# Fitting a nanobody to the helices of a syntaxin N-terminal domain

A helix keeps most of its backbone hydrogen bonds to itself, so a binder has to recognize it largely through its side chains. The site studied here, on a syntaxin N-terminal domain-containing protein from rosids, was helical and mixed greasy side chains with glutamines and long charged residues. The chemical problem was to cover the nonpolar surface without taking water from polar groups and leaving them unpartnered.

Target sequence: MSFQDLEAGRGLVSSRRDLISGKQDATQAVASGIFQINTAVSSFHRLVNTLGTPKDTAELREKLHKTRQYIGELVKDTSARLKEASETDHHSGISPSKKIADAKLAKDFQAVLREFQKAQRLAAERETAYTPFVPRPTR

The binder was a nanobody (VHH) of 113 residues.

Starting sequence: QVQLQESGGGLVQPGGSLRLSCAASGTFHEFSLRGWYRQAPGKERELVASIFFMMLIEYAESVEGRFTISRDNVKNTLYLQMNSLKPEDTAMYYCRDFMYDSWGQGTQVTVSS

In silico complex, binder last:
């Protein structure tokens, strides 16, 4: 019954979901944080790729700096939530599937951090190699 | 903006050890990428080691296994433990914060008998 799939959680699954609910909320917060980091790192990479072009202005470099700081805050928040999720993995009644999911999230977190590190090194190279474009004065 | 001050350089014999420190002051972000560079006479500055978020560590191939980078976010200090030093490690060593593109003034390491 397709309707039973929508309603299946009310009775029997409720008690199991109560045990998993706290785990699932923290795990979902980590997954959301990783997605936000990945999206922001992609934006950061695009800004880095404009360094050395006519779009490379002081205003763009300020945006690059602010984006870098924003990603740092997402990393801080997501790291704290990952630590919180992993601490509940020792609790009685926690399923092996939660432990596996949290381990995967830890690896995914490291992967987005590694991409950010690459982008930061490239930014440093390009910021050193190029000066900001200064439009010719119209007056 | 962040200001960086290196210390711990000096003269040491081959096979010896030194520990470099880089104290940071001003604006601090524990999630900034930080690293150690070195510049030998007549050569370009080269990245020796970097650390991000206390965990993502990279080394130049020439120092891997001999050098260890670490950071202490309470003291806001970056470290480079240098073991099994070789004459080729003789250089001015600089610390860098990538978030603010800041450099220290450098500390000289000289490895000679």
């Amino acid at each position: 019954m397709s309707f039973q799939d929508l309603e299946a959680g009310r009775g029997l699954v409720s008690s199991r979901r109560d045990l998993i609910s706290g785990k699932q909320d923290a795990t979902q917060a980590v997954a959301s944080g990783i997605f936000q980091i990945n999206t922001a790192v992609s934006s950061f990479h695009r800004l880095v790729n404009t360094l050395g072009t006519p779009k490379d202005t002081a205003e763009l470099r300020e945006k690059l700096h602010k984006t870098r700081q924003y990603i740092g805050e997402l990393v801080k928040d997501t790291s704290a939530r990952l630590k919180e999720a992993s601490e509940t993995d020792h609790h009685s009644g926690i399923s092996p599937s939660k432990k596996i999911a949290d381990a995967k999230l830890a690896k995914d977190f490291q992967a987005v951090l590694r991409e950010f590190q690459k982008a930061q090194r490239l930014a440093a190279e390009r910021e050193t190699a190029y000066t900001p474009f200064v439009p010719r004065p119209t007056r | 903006q962040v200001q960086l001050q290196e210390s711990g350089g000096g003269l040491v014999q081959p096979g010896g050890s030194l520990r470099l420190s880089c104290a940071a002051s001003g604006t601090f972000h524990e999630f900034s990428l930080r690293g150690w560079y070195r510049q030998a006479p007549g050569k370009e500055r080269e990245l020796v080691a970097s650390i991000f978020f206390m965990m993502l560590i990279e080394y130049a191939e020439s120092v891997e296994g001999r050098f260890t980078i670490s950071r202490d976010n309470v003291k806001n200090t970056l470290y480079l433990q240098m073991n099994s030093l070789k004459p080729e490690d003789t250089a001015m060593y600089y610390c860098r914060d990538f978030m603010y593109d800041s450099w220290g003034q450098g500390t000289q390491v000289t490895v000679s008998s």

Residues are numbered sequentially along each chain, not by an antibody scheme. All structures and effects on binding came from prediction, so they are plausible estimates and not measurements. Each mutant was built on the running best and compared with it. At first this was the starting design, which could not be placed on the target with confidence.

## F52A

Cutting the binder's CDR2 residue Phe52 back to alanine was predicted to be harmful. The mutation removed an aromatic ring and left only a methyl group. Lost nonpolar surface was a possible cause, but neither version had a dependable binding position, so no particular contact could be blamed. Phe52 stayed.

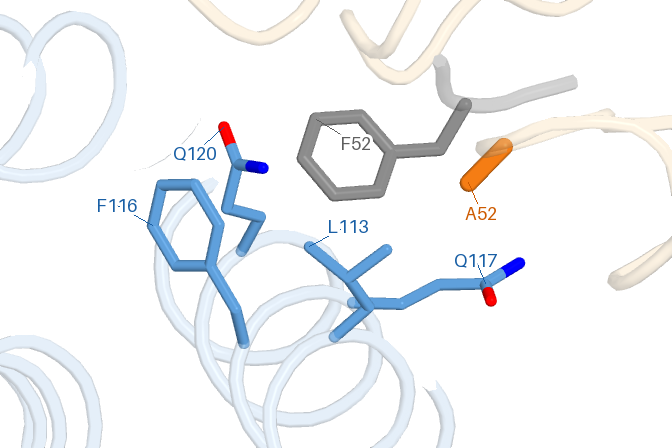
F52A is shown with the old side chain in gray, the new one in orange and target residues Leu113, Phe116, Gln117 and Gln120 in blue. Each close-up shows one of several predicted models, with close polar atoms joined by dashes; the text counts only contacts that most of the models share.

## F31L

F31L, in the binder's CDR1, was predicted to be tolerated, with little change either way. Leucine gave up the flat ring but kept a sizeable hydrophobic side chain, which may have been enough. The placement remained uncertain, and with no gain the mutation was not adopted.

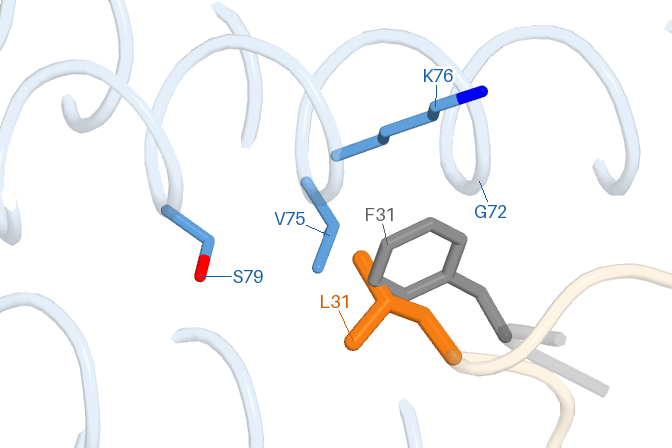
F31L is shown with target residues Gly72, Val75, Lys76 and Ser79.

## F52D, L56H and F98E

The mutant combining F52D and L56H in CDR2 with F98E in CDR3 was expected to be a weaker binder. It replaced hydrophobic side chains with acids and a polar ring, all costlier to remove from water. There was no reliable pose in which to test that explanation, and the effect could not be assigned to any one mutation. All were discarded.

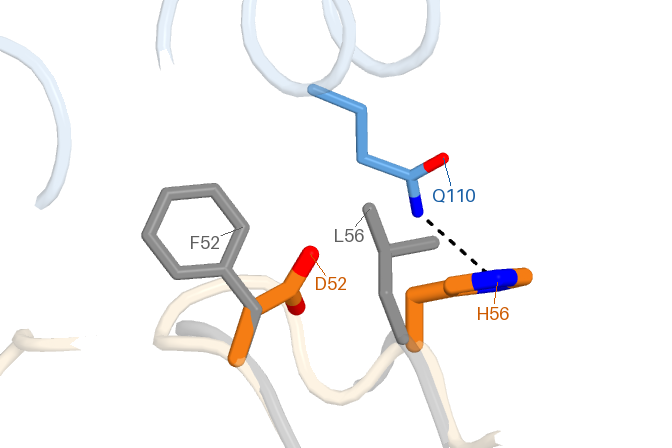
F52D and L56H are shown with target Gln110, the old binder laid onto the new pose.

## F98M

Methionine in place of the binder's Phe98 was predicted to be harmless but no improvement. This CDR3 mutation traded a rigid ring for a flexible chain that was still nonpolar. The complex was as poorly defined as before, and the running best kept Phe98.

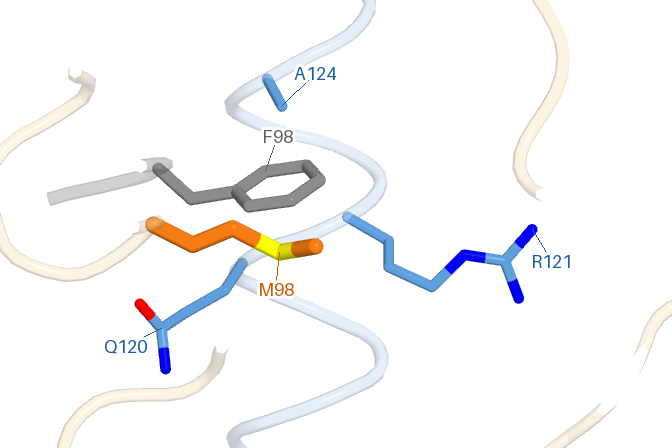
F98M is shown with target residues Gln120, Arg121 and Ala124.

## L56T

With L56T alone, the modelled interaction got weaker. Threonine made this CDR2 side chain shorter and more polar. One could infer a preference for a larger nonpolar residue, consistent with the earlier mutant containing L56H, although no trustworthy contacts were available to confirm it. Leu56 was retained.

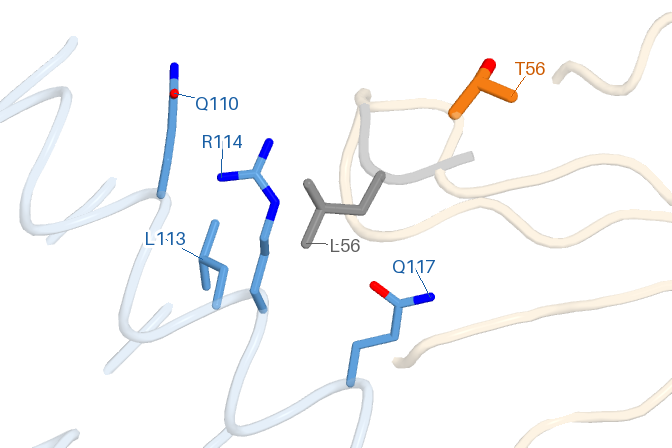
L56T is shown with target residues Gln110, Leu113, Arg114 and Gln117.

## S50R

S50R, at the start of the binder's CDR2, was expected to hurt. A small hydroxyl-bearing residue became a long cation, which needed more room and a compatible charge environment. With the binder's position unresolved, crowding and repulsion were only guesses. The serine remained.

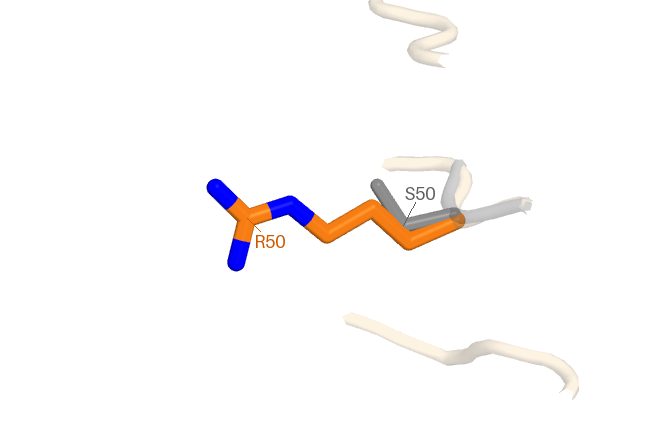
S50R is shown with the old binder laid onto the new pose and no target residue near enough to draw.

## L33A

The prediction for L33A in CDR1 was damaging. Alanine lacked the branched hydrocarbon with which leucine could have touched the target or supported the neighboring loops. Neither model was certain enough to distinguish those roles, and the mutation was dropped.

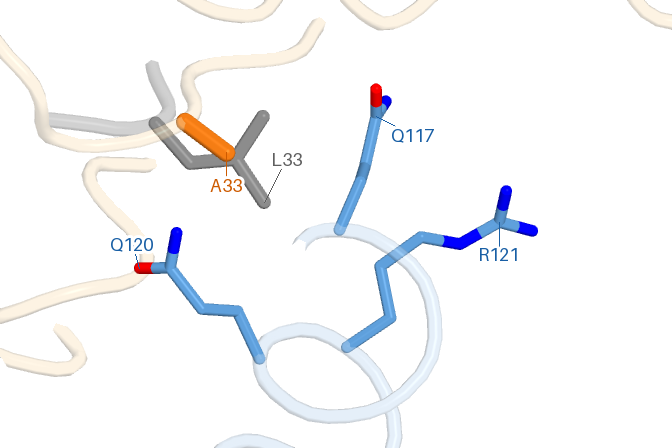
L33A is shown with target residues Gln117, Gln120 and Arg121.

## F52W

Enlarging the binder's Phe52 to tryptophan also weakened the modelled interaction. Again no convincing pose emerged. Since alanine, tryptophan and the mutant containing aspartate had all fared worse, the position may have needed phenylalanine's particular size and shape, and not simply bulk. The starting design was still the running best.

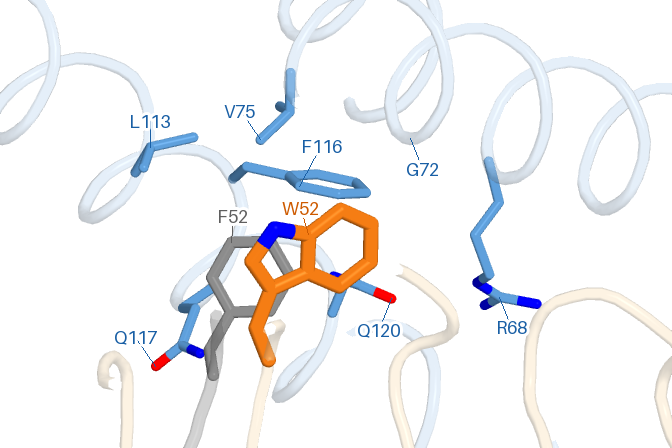
F52W is shown with target residues Arg68, Gly72, Val75, Leu113, Phe116, Gln117 and Gln120.

## E30Q, F53H and M99Y

Together, E30Q in CDR1, F53H in CDR2 and M99Y in CDR3 were predicted to be highly advantageous. The binder now took up a well-defined position. Its Tyr99 lay against target Gln69, made a hydrogen bond involving backbone with that residue, and hydrogen-bonded to target Glu73. Binder Gln30 only grazed target Lys76, and binder His53 had no consistent partner.

Tyrosine offered both a ring for packing and a hydroxyl that methionine lacked, a reasonable match for a glutamine next to an acid. However, no mutant isolated it, and the other mutations may have mattered through charge or loop shape. All three entered the running best.

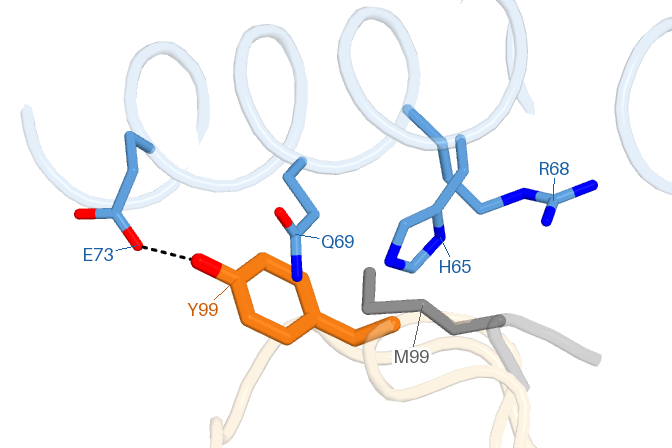
M99Y is shown with target residues His65, Arg68, Gln69 and Glu73.

## F31H

F31H was expected to give a much weaker binder. In the running best, the CDR1 residue Phe31 rested on target Val75, Lys76 and Ser79, whereas with histidine the whole pose became uncertain. Valine and the hydrocarbon stem of lysine probably made a poor setting for a polar ring. Leucine had been tolerated here, albeit in the starting design, suggesting that hydrophobicity mattered more than aromaticity. Phe31 was kept.

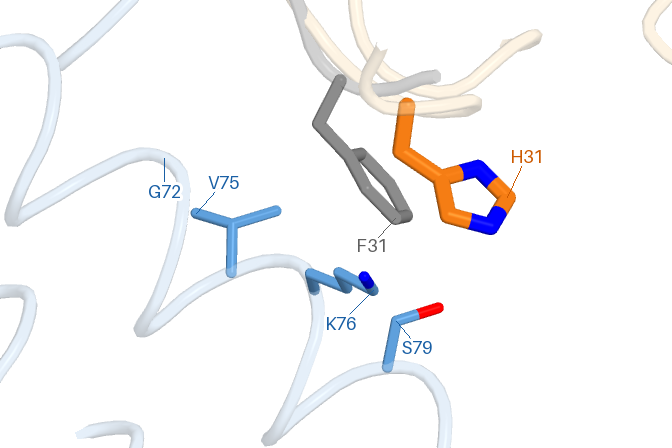
F31H is shown with target residues Gly72, Val75, Lys76 and Ser79.

## E58D

Shortening the binder's CDR2 residue Glu58 to aspartate was predicted to be helpful. The glutamate had leaned on target Gln117 and formed a salt bridge with target Arg121. Aspartate preserved the bridge, settled against Arg121 and hydrogen-bonded to Gln117. Removing a methylene apparently positioned the same charge better between these partners, and Asp58 was carried forward.

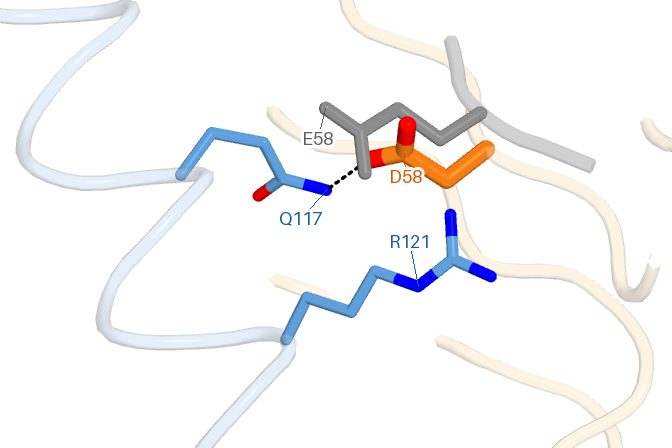
E58D is shown with target residues Gln117 and Arg121.

## M55N

The modelled interaction got stronger with M55N, another CDR2 mutation. Neither methionine nor asparagine touched the target consistently, so the contacts did not explain the gain. A polar amide may have suited an exposed loop position better. Asn55 joined the running best.

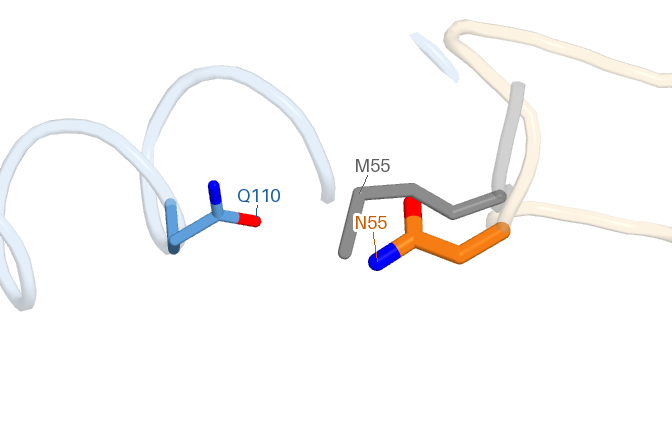
M55N is shown with target Gln110.

## H29Y

Tyrosine in place of His29, in the binder's CDR1, was predicted to be severely damaging. Histidine had nestled against target Gly72 and Lys76 while hydrogen-bonding to Glu73. Tyrosine still touched Lys76, but hydrogen-bonded to the backbone of Gly72 and no longer to Glu73. Farther away, binder Leu56 lost its packing against target Gln117, and binder Asp58 lost its hydrogen bond to the same residue. The longer side chain may have shifted the entire binder, so His29 stayed.

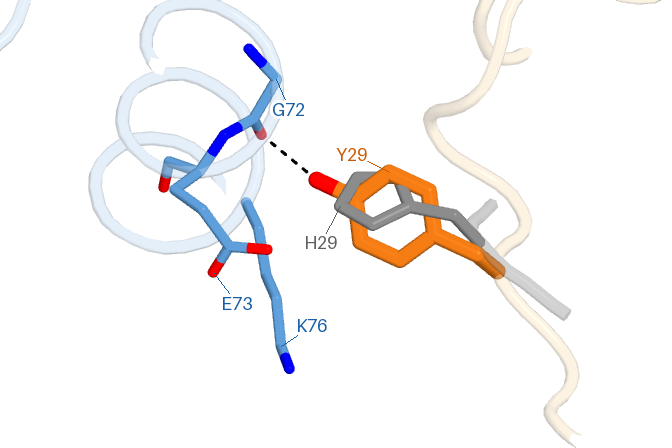
H29Y is shown with target residues Gly72, Glu73 and Lys76.

## D58I

D58I was expected to hurt considerably. Isoleucine could reproduce neither the binder aspartate's salt bridge with target Arg121 nor its hydrogen bond to Gln117, and the model no longer settled on a dependable pose. Both acids tried here had paired with the arginine, so the missing negative charge was the likeliest cause. Asp58 was retained.

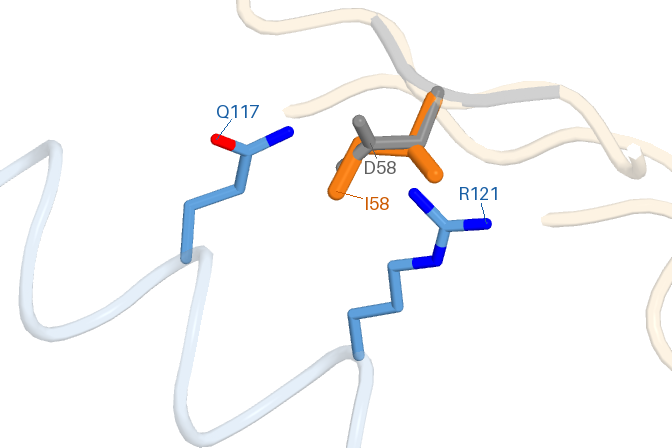
D58I is shown with target residues Gln117 and Arg121, the mutant laid onto the earlier design's pose.

## I57K

Changing the binder's CDR2 residue Ile57 to lysine was expected to help. Both side chains merely brushed target Gln117, and the differences lay elsewhere. Binder Leu33 came to rest on Gln117, while framework Leu47 gained packing and a backbone hydrogen bond with target Arg121. In exchange, binder Tyr37 gave up its hydrogen bond to the backbone of target Ala124 and its contact with Thr128, and binder Leu56 stopped packing against Gln117. The benefit therefore seemed indirect, perhaps a small reseating of the binder. Lys57 was adopted.

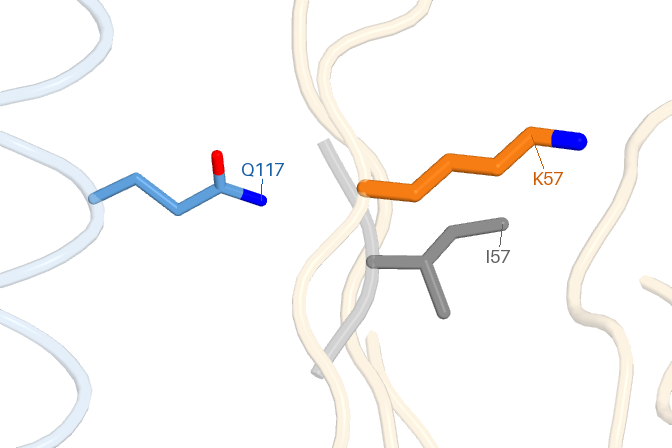
I57K is shown with target Gln117.

## The resulting design

The best design overall carried E30Q, F53H, M55N, I57K, E58D and M99Y. It had a confidently modelled interface and was expected to be a far stronger binder than the start.

Final sequence: QVQLQESGGGLVQPGGSLRLSCAASGTFHQFSLRGWYRQAPGKERELVASIFHMNLKDYAESVEGRFTISRDNVKNTLYLQMNSLKPEDTAMYYCRDFYYDSWGQGTQVTVSS

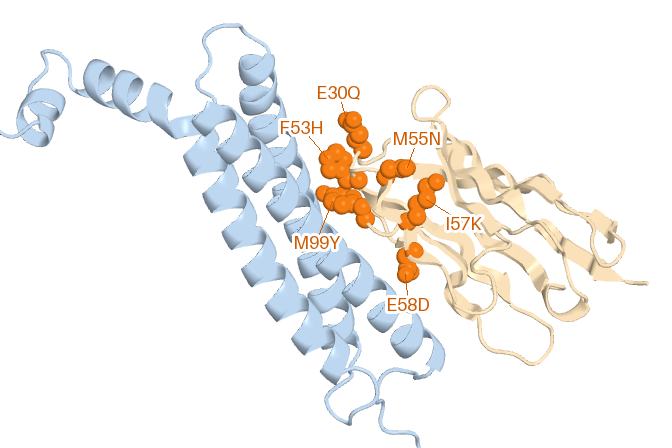
The final complex is shown with the target in pale blue, the binder in pale orange and the side chains that differ from the start as orange spheres.

## What this target wants from a binder

The predictions favored nonpolar side chains over the hydrophobic parts of the helices. In the final model, binder Phe31 covered target Val75, Lys76 and Ser79, while Phe52, Met54 and Leu56 gathered around target Leu113. Binder His53 now touched Phe109 and Leu113 as well, and hydrogen-bonded to Ser79. Target Gln117 met binder Leu33 and hydrogen-bonded to the small Ser50.

Around this core, the predictions favored polar groups of suitable reach: histidine at binder position 29 and tyrosine at 99 for target Glu73, and a short acid at 58 for Arg121. Binder Arg96 paired with target Glu127, although it also lay near the like-charged Arg68, on which binder Phe98 rested. Framework residues Tyr37, Arg45 and Leu47 extended the interface along the stretch from target Arg121 to Thr128. At binder positions 55 and 57, which made little or no contact, asparagine and lysine were preferred to the original hydrophobic residues.

The predictions most strongly disfavored a polar ring at binder position 31, the longer tyrosine at 29 and a hydrophobic replacement for the acid at 58. With less certainty, because those mutants lacked a reliable pose, they also argued against trimming Leu33 or Leu56, putting arginine at 50, or making Phe52 smaller or larger.